Side-chain replacements in a nanobody against a bacterial KTSC domain-containing protein

The target was a KTSC domain-containing protein from bacteria: MERYKNTGGNSGISFFETGTDYILVKFSDTARPYKYSYQKAGCCHVEKMKALARKGSGLNTYINQYVKDLYD

The starting binder was a 119-residue nanobody: QVQLAETGGGLVQPGGARTLSCAASESLSIKVIMGWYRQAPGKPRELVAEILKDTGTSYGDSLKGRFTISRDNAANTVNLQMNNLAPEDTALYYCNALEVETSGYKTYWGQGTQVTVSS

Here is the predicted structure of the unmutated complex.
């Protein structure tokens, strides 16, 4: 896990971890991680989420708009 | 299984300060996310503060100006310094540890410690 920078000021996500075919997201309001995998969410979504996570902004909005229920 | 024990709760005057401490029954990896959640009567449980390692912190939106989380890896403890307490801070405060693995996760909760801010 590494810290999500949250440069946009929305504190909905605190930490994330990337793997080859997934991203783990720790939302600040829950005590569990959510895994978004190639198998469930598709590689295009997962790779976009990795880019947003490394950028430190837009990840929570993207999840809510495109992948809200597509976690493992 | 890891057990978490909270201490430091009790009755406090408005404007007062208090430090909560959470001790783990065994050594936890610095990769574990530790934190504090609280639940006031009639409300859902909410994040107060969480820490990854000893420097990666995150706070509930309305709380970070008054509350500070710190972690003592040598003592297997996580501490919550609460300042300028108000009646709306009255709640049951829970320690939490979240261990994340490649294939899953484990979550540990303490029994909670009551903090009551008198009006």
């Amino acid at each position: 896990m590494e810290r999500y920078k949250n440069t946009g000021g929305n504190s909905g996500i605190s930490f994330f971890e990337t793997g080859t075919d997934y991203i783990l997201v720790k939302f600040s309001d829950t005590a569990r991680p959510y895994k978004y995998s190639y198998q469930k969410a598709g590689c295009c979504h997962v790779e976009k989420m990795k880019a947003l996570a490394r950028k430190g902004s837009g990840l929570n909005t993207y999840i809510n708009q495109y992948v809200k229920d597509l976690y493992d | 299984q890891v057990q978490l024990a909270e201490t430091g709760g009790g009755l406090v005057q408005p404007g007062g300060a208090r430090t909560l401490s959470c001790a783990a029954s065994e050594s936890l990896s610095i990769k574990v996310i530790m934190g504090w959640y609280r639940q006031a009567p009639g409300k859902p449980r909410e994040l107060v503060a969480e820490i990854l390692k000893d420097t990666g912190t995150s706070y509930g939106d309305s709380l970070k100006g008054r509350f500070t989380i710190s972690r003592d890896n040598a003592a297997n403890t996580v501490n919550l310094q609460m300042n300028n307490l108000a009646p709306e801070d009255t709640a049951l405060y829970y320690c939490n540890a979240l261990e994340v693995e490649t294939s899953g996760y484990k979550t540990y909760w303490g029994q909670g410690t009551q903090v009551t801010v008198s009006s």

The site spanned target strands carrying S14, F15 and K26, the loop from S28 to P33, and the N-terminus. At the start, the binder's CDR1 and CDR2 met target F15, while its framework and CDR3 lay against the loop. Residues are numbered sequentially along each chain, without an antibody scheme. All structures and changes in binding were computed, and none was measured.

The first variant, E50H in CDR2, was predicted to weaken binding relative to the starting design, which remained the incumbent, or best design so far. The glutamate had formed a salt bridge with target K26, hydrogen-bonded to S14 and rested against F15. The variant could not be placed reliably, perhaps because a mostly neutral histidine is a poor partner for lysine.

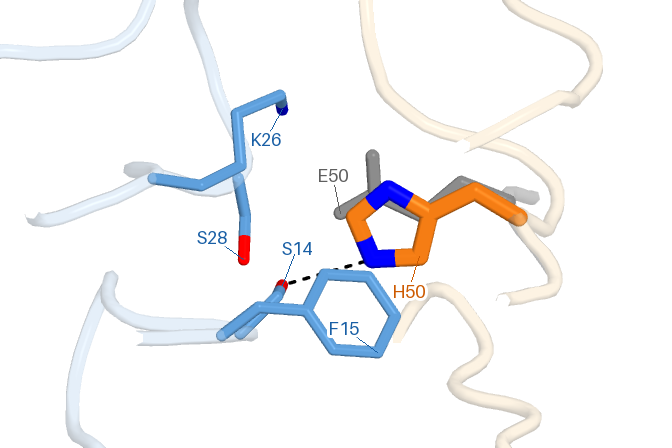
E50H is shown with the old side chain in gray, the new one in orange, and target S14, F15, K26 and S28 in blue. The close-ups each come from a single predicted structure, whose polar contacts are dashed; the text counts only contacts that most of the models share.

V100I in CDR3 left predicted binding unchanged and was not kept. Valine touched target M1, and the larger isoleucine also reached P33, but the added nonpolar contact brought no evident benefit.

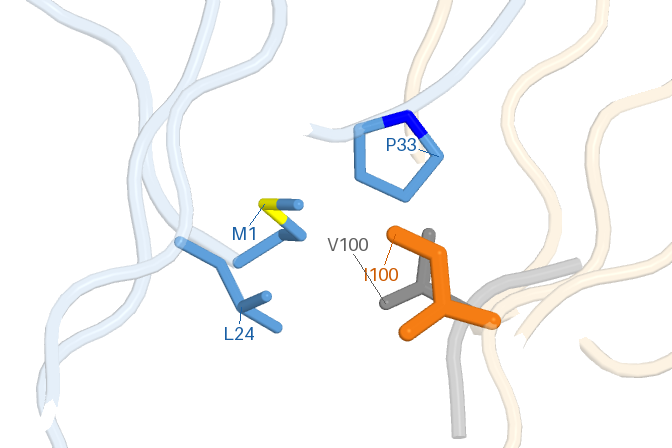
V100I is shown with target M1, L24 and P33.

L52T in CDR2 was predicted to be damaging. Leucine had lain against target M1, E2 and F15, and no dependable arrangement emerged with threonine. A polar side chain that branches near the backbone may suit this largely greasy patch poorly.

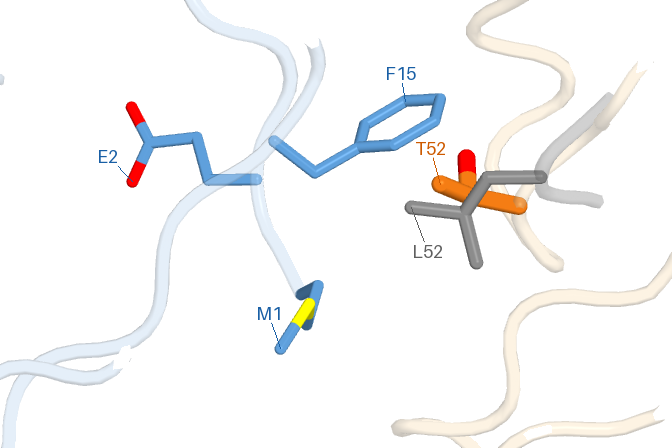
L52T is shown with target M1, E2 and F15.

With G56M and Y105D together, predicted binding was greatly reduced. Binder G56 in CDR2 had only grazed target R3 and F15, whereas binder Y105 in CDR3 leaned on target R32 and P33. The new complex was too uncertain to interpret, and this variant alone could not divide the blame.

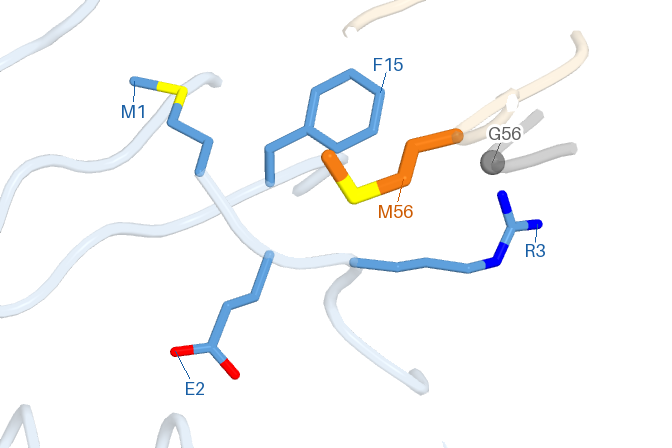
G56M is shown with target M1, E2, R3 and F15.

The CDR1 variant I33P was expected to be a weaker binder. Proline kept the contact with target F15 and added M1, but other contacts shifted: binder L52 traded target M1 for R3, and binder L98 left target A31 and R32. Proline's constrained backbone may have disturbed the wider fit.

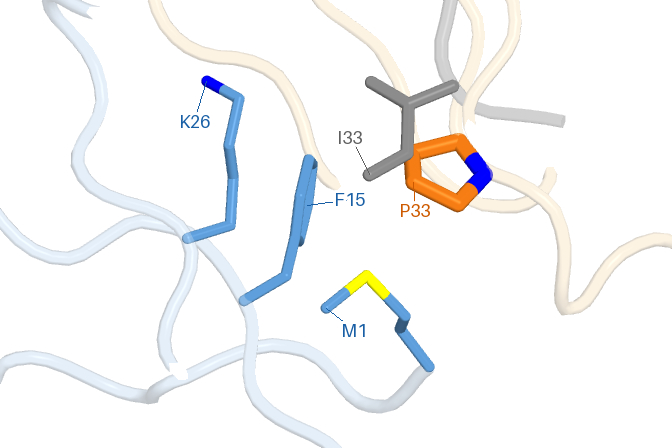
I33P is shown with target M1, F15 and K26.

I33L with G56S was predicted to be tolerated, and the incumbent stayed. Leucine reached target K26 as well as F15, and serine settled against target R3. Binder K31 gained a salt bridge to target E17, while binder L98 lost target A31 and R32, so gains and losses may have balanced.

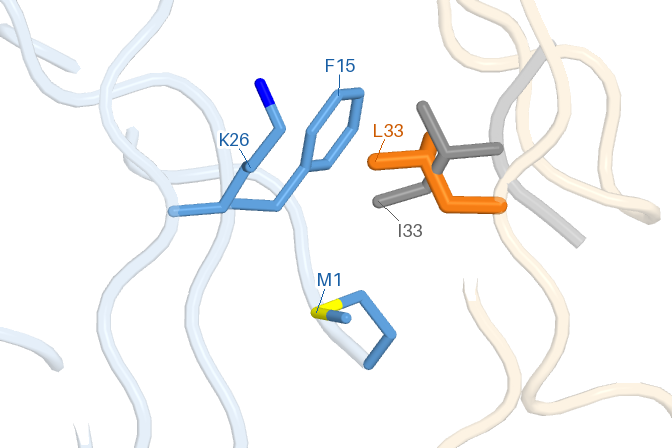
I33L is shown with target M1, F15 and K26.

Pairing I33V with L52M made the modelled interaction much weaker. Both original side chains had touched target F15, and the variant had no trustworthy placement. Shortening one while reshaping the other may have spoiled the fit around that ring, even though both stayed hydrophobic.

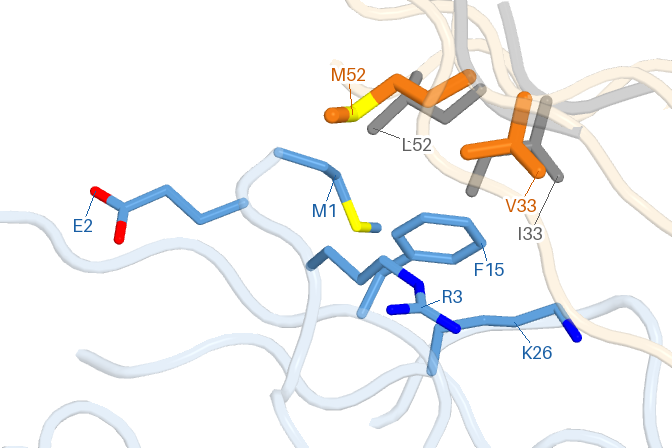
L52M and I33V are shown with target M1, E2, R3, F15 and K26.

V100I combined with T107Q reduced predicted binding. Isoleucine touched target M1 and L24, while glutamine, also in CDR3, lay against target A31 without threonine's hydrogen bond to its backbone. Binder L98 again lost target A31 and R32. Since V100I alone was tolerated, suspicion fell on glutamine, perhaps too long and polar a neighbor for alanine.

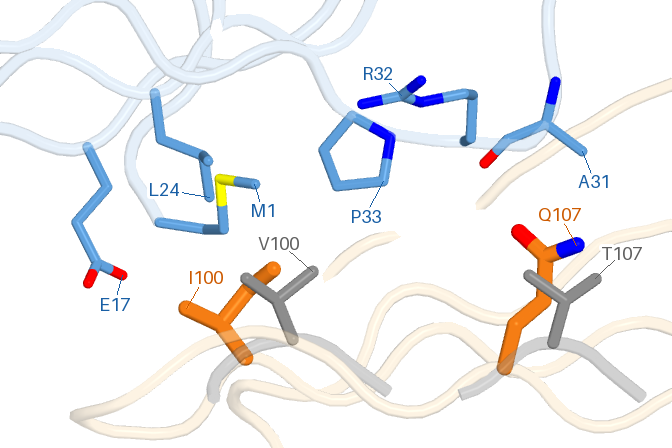
V100I and T107Q are shown with target M1, E17, L24, A31, R32 and P33.

E50R was predicted to be severely damaging. It exchanged the acidic partner of target K26 for a long, positive side chain. No reliable complex emerged, but charge repulsion and crowding were plausible causes.

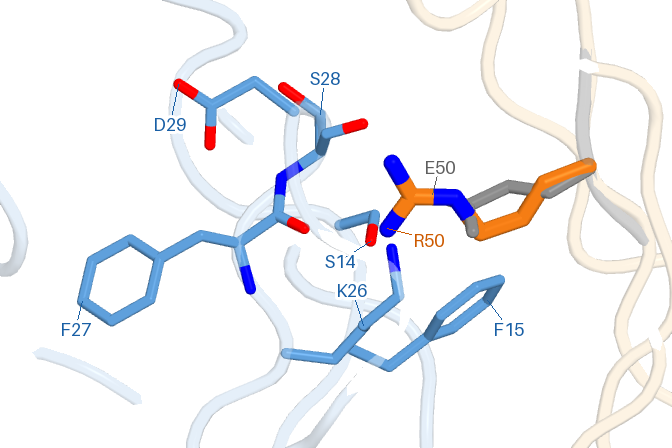
E50R, laid onto the earlier design's pose, is shown with target S14, F15, K26 and S28.

E50D was predicted to weaken binding greatly. Aspartate kept the negative charge, yet the binder's position became uncertain. Being one methylene shorter, it probably could not reach target K26 and S14 as glutamate had.

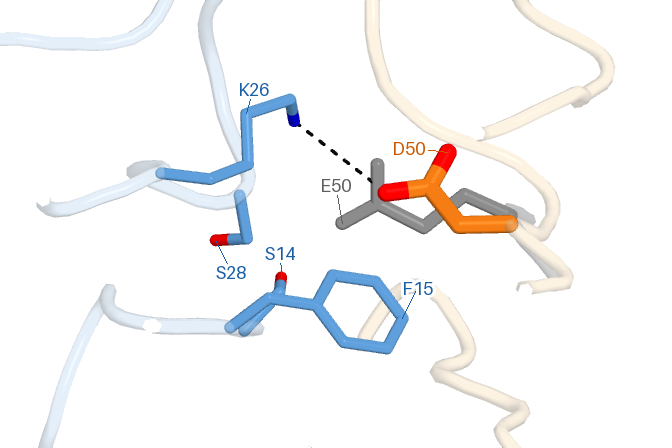
E50D is shown with target S14, F15, K26 and S28.

The variant carrying E50V and L98S was expected to be a far weaker binder. It removed both the carboxylate paired with target K26 and the CDR3 leucine nestled among target K26, A31, R32 and P33. Its contacts could not be established, and either loss might have sufficed.

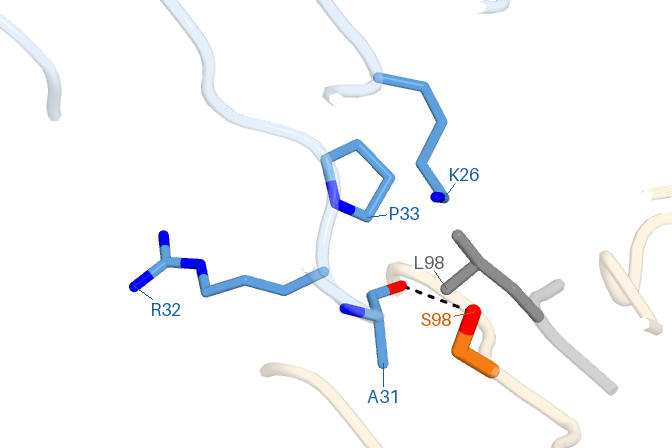
L98S is shown with target K26, A31, R32 and P33.

L98Y with T107D sharply reduced predicted binding. Both original residues had engaged the target loop at A31, and the variant found no convincing fit. Tyrosine may have been too bulky, or aspartate unwelcome beside the loop's backbone carbonyls, but the effects were not separated.

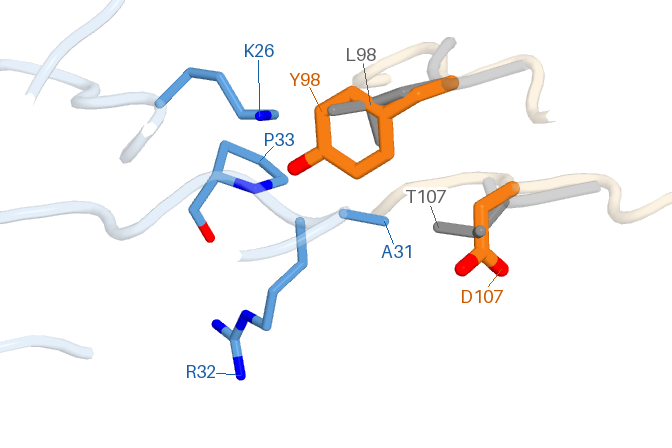
L98Y and T107D, laid onto the earlier design's pose, are shown with target K26, A31, R32 and P33.

Y105D on its own made the modelled interaction much weaker, enough to account for its earlier result with G56M. An acid might seem a natural partner for target R32, but no credible complex formed. The broad tyrosine ring probably covered target R32 and P33 in a way a small charged group could not.

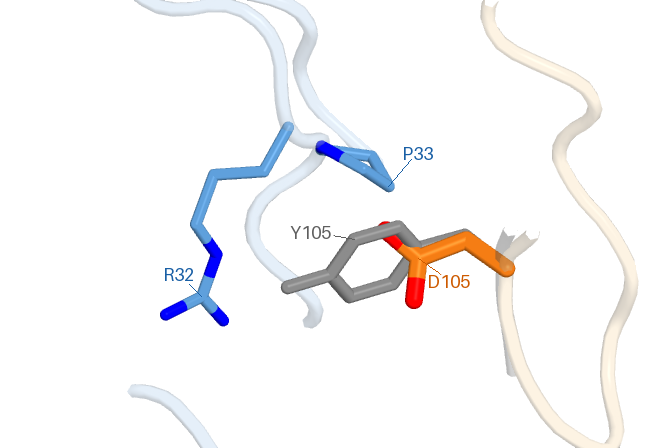
Y105D is shown with target R32 and P33.

S58Y in CDR2 was predicted to strengthen binding, and this variant became the incumbent. Serine had scarcely reached target S14. Tyrosine hydrogen-bonded to target N10 and the backbone of G12, and lay against N10, I13, S14 and S28, apparently filling unused space with a ring and a polar tip. Elsewhere, binder D61 gained a hydrogen bond to target N10, and binder T102 engaged target Y22 and K35.

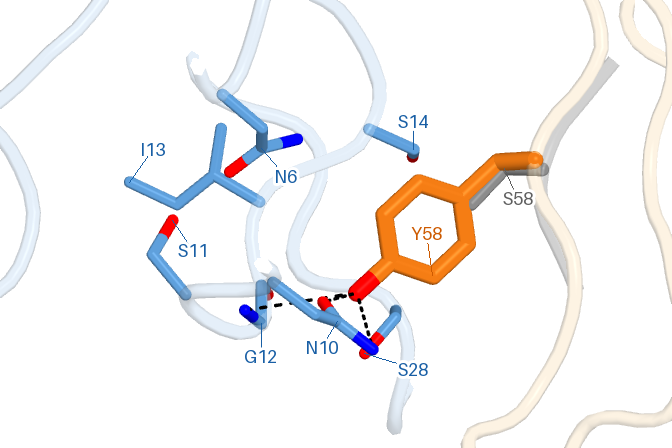
S58Y is shown with target N10, G12, I13, S14 and S28.

Adding I33L and T102G to that incumbent improved predicted binding, and both were carried forward. Leucine touched target K26 in addition to F15. In CDR3, glycine gave up threonine's packing against target Y22 and its backbone bond to K35, but the backbones of binder G102 and S103 both hydrogen-bonded to target Y22. Glycine's flexibility may have let the loop settle there, although neither replacement was tested alone.

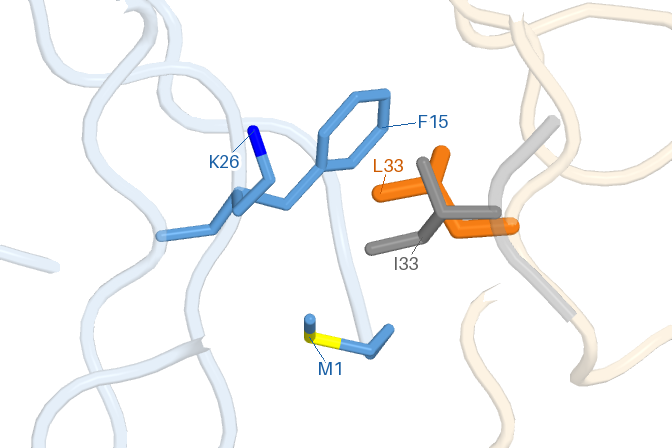
I33L is shown beside target M1, F15 and K26.

T107L was predicted to be advantageous and joined the incumbent. By this stage threonine only skimmed target A31, with no hydrogen bond left to sacrifice. Leucine sat against that alanine, and the nonpolar match presumably outweighed a lost hydrogen bond between binder Y105 and target R32.

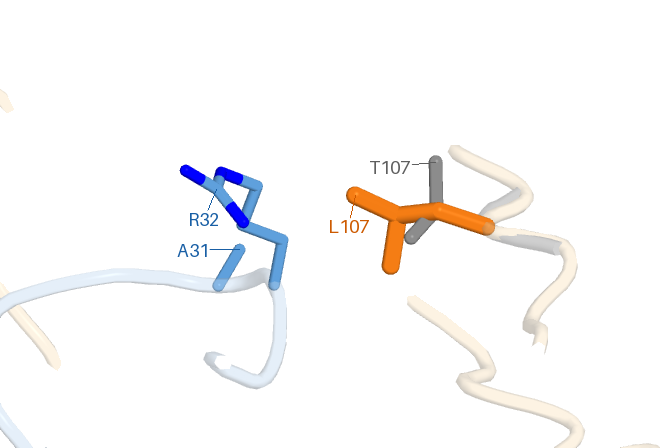
T107L is shown with target A31 and R32.

With L52A, predicted binding was unchanged, so leucine stayed. Alanine retained target F15 but lost M1, which binder L33 picked up, and binder K31 formed a salt bridge with target E17. Bulk at position 52 thus seemed dispensable here, suggesting that threonine's earlier problem was polarity or shape, though the incumbent had since changed.

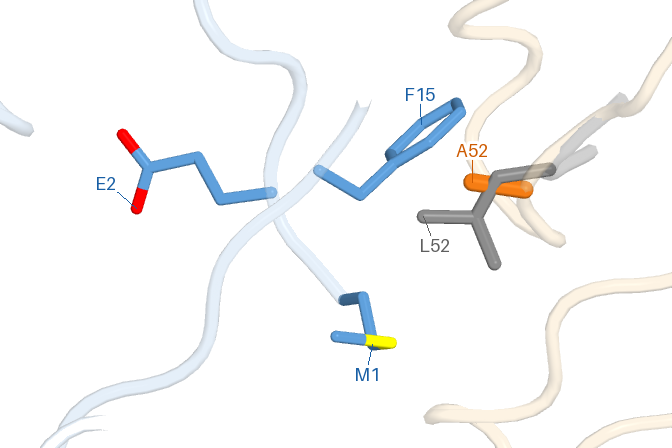
L52A is shown with target M1, E2 and F15.

G56M with L98I was predicted to be highly damaging. Methionine, like glycine, hardly met target R3 and F15, and isoleucine kept leucine's contacts with target K26 and P33. Binder Y58, S103 and L107 lost packing against target N10, K35 and A31 respectively, while other contacts appeared. These shifts did not clearly explain so large a drop or identify which replacement caused it.

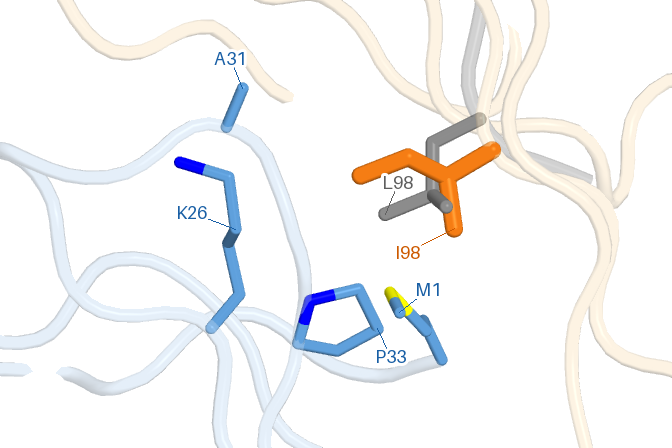
L98I is shown with target M1, K26, A31 and P33.

The best design overall carried I33L, S58Y, T102G and T107L. It was expected to be a far stronger binder than the starting nanobody, with moderate confidence in its modelled interface.

Its sequence was: QVQLAETGGGLVQPGGARTLSCAASESLSIKVLMGWYRQAPGKPRELVAEILKDTGTYYGDSLKGRFTISRDNAANTVNLQMNNLAPEDTALYYCNALEVEGSGYKLYWGQGTQVTVSS

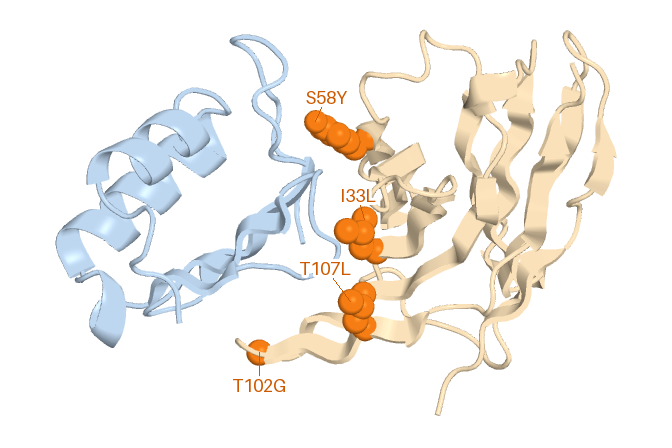
The whole final complex is shown with the target in pale blue, the binder in pale orange, and side chains that differ from the start as orange spheres.

Taken together, the predictions favored a glutamate at binder position 50, with both the charge and the reach to join target K26 and S14. They also favored a tyrosine at 58 to meet target N10, S14 and S28, and another at 105 to cover target R32 and P33. Leucine at 107 suited target A31, which the binder's framework residues Y37 and W109 also touched. Around target F15, the preferred side chains were nonpolar, with leucine at 33 and either leucine or alanine at 52. Leucine at 33 and glycine at 102, beside target Y22, were supported only as a pair. Leucine at 98, against target K26 and P33, appeared worth keeping, although every replacement there came with a second change.

The predictions disfavored shortening, neutralizing or reversing the acid at binder position 50, as well as aspartate at 105, proline at 33, threonine at 52 and, less certainly, glutamine or aspartate at 107. On the whole, they favored preserving the salt bridge to target K26 and its nonpolar surroundings while extending side chains, such as those at 58 and 107, that had fallen just short of the target.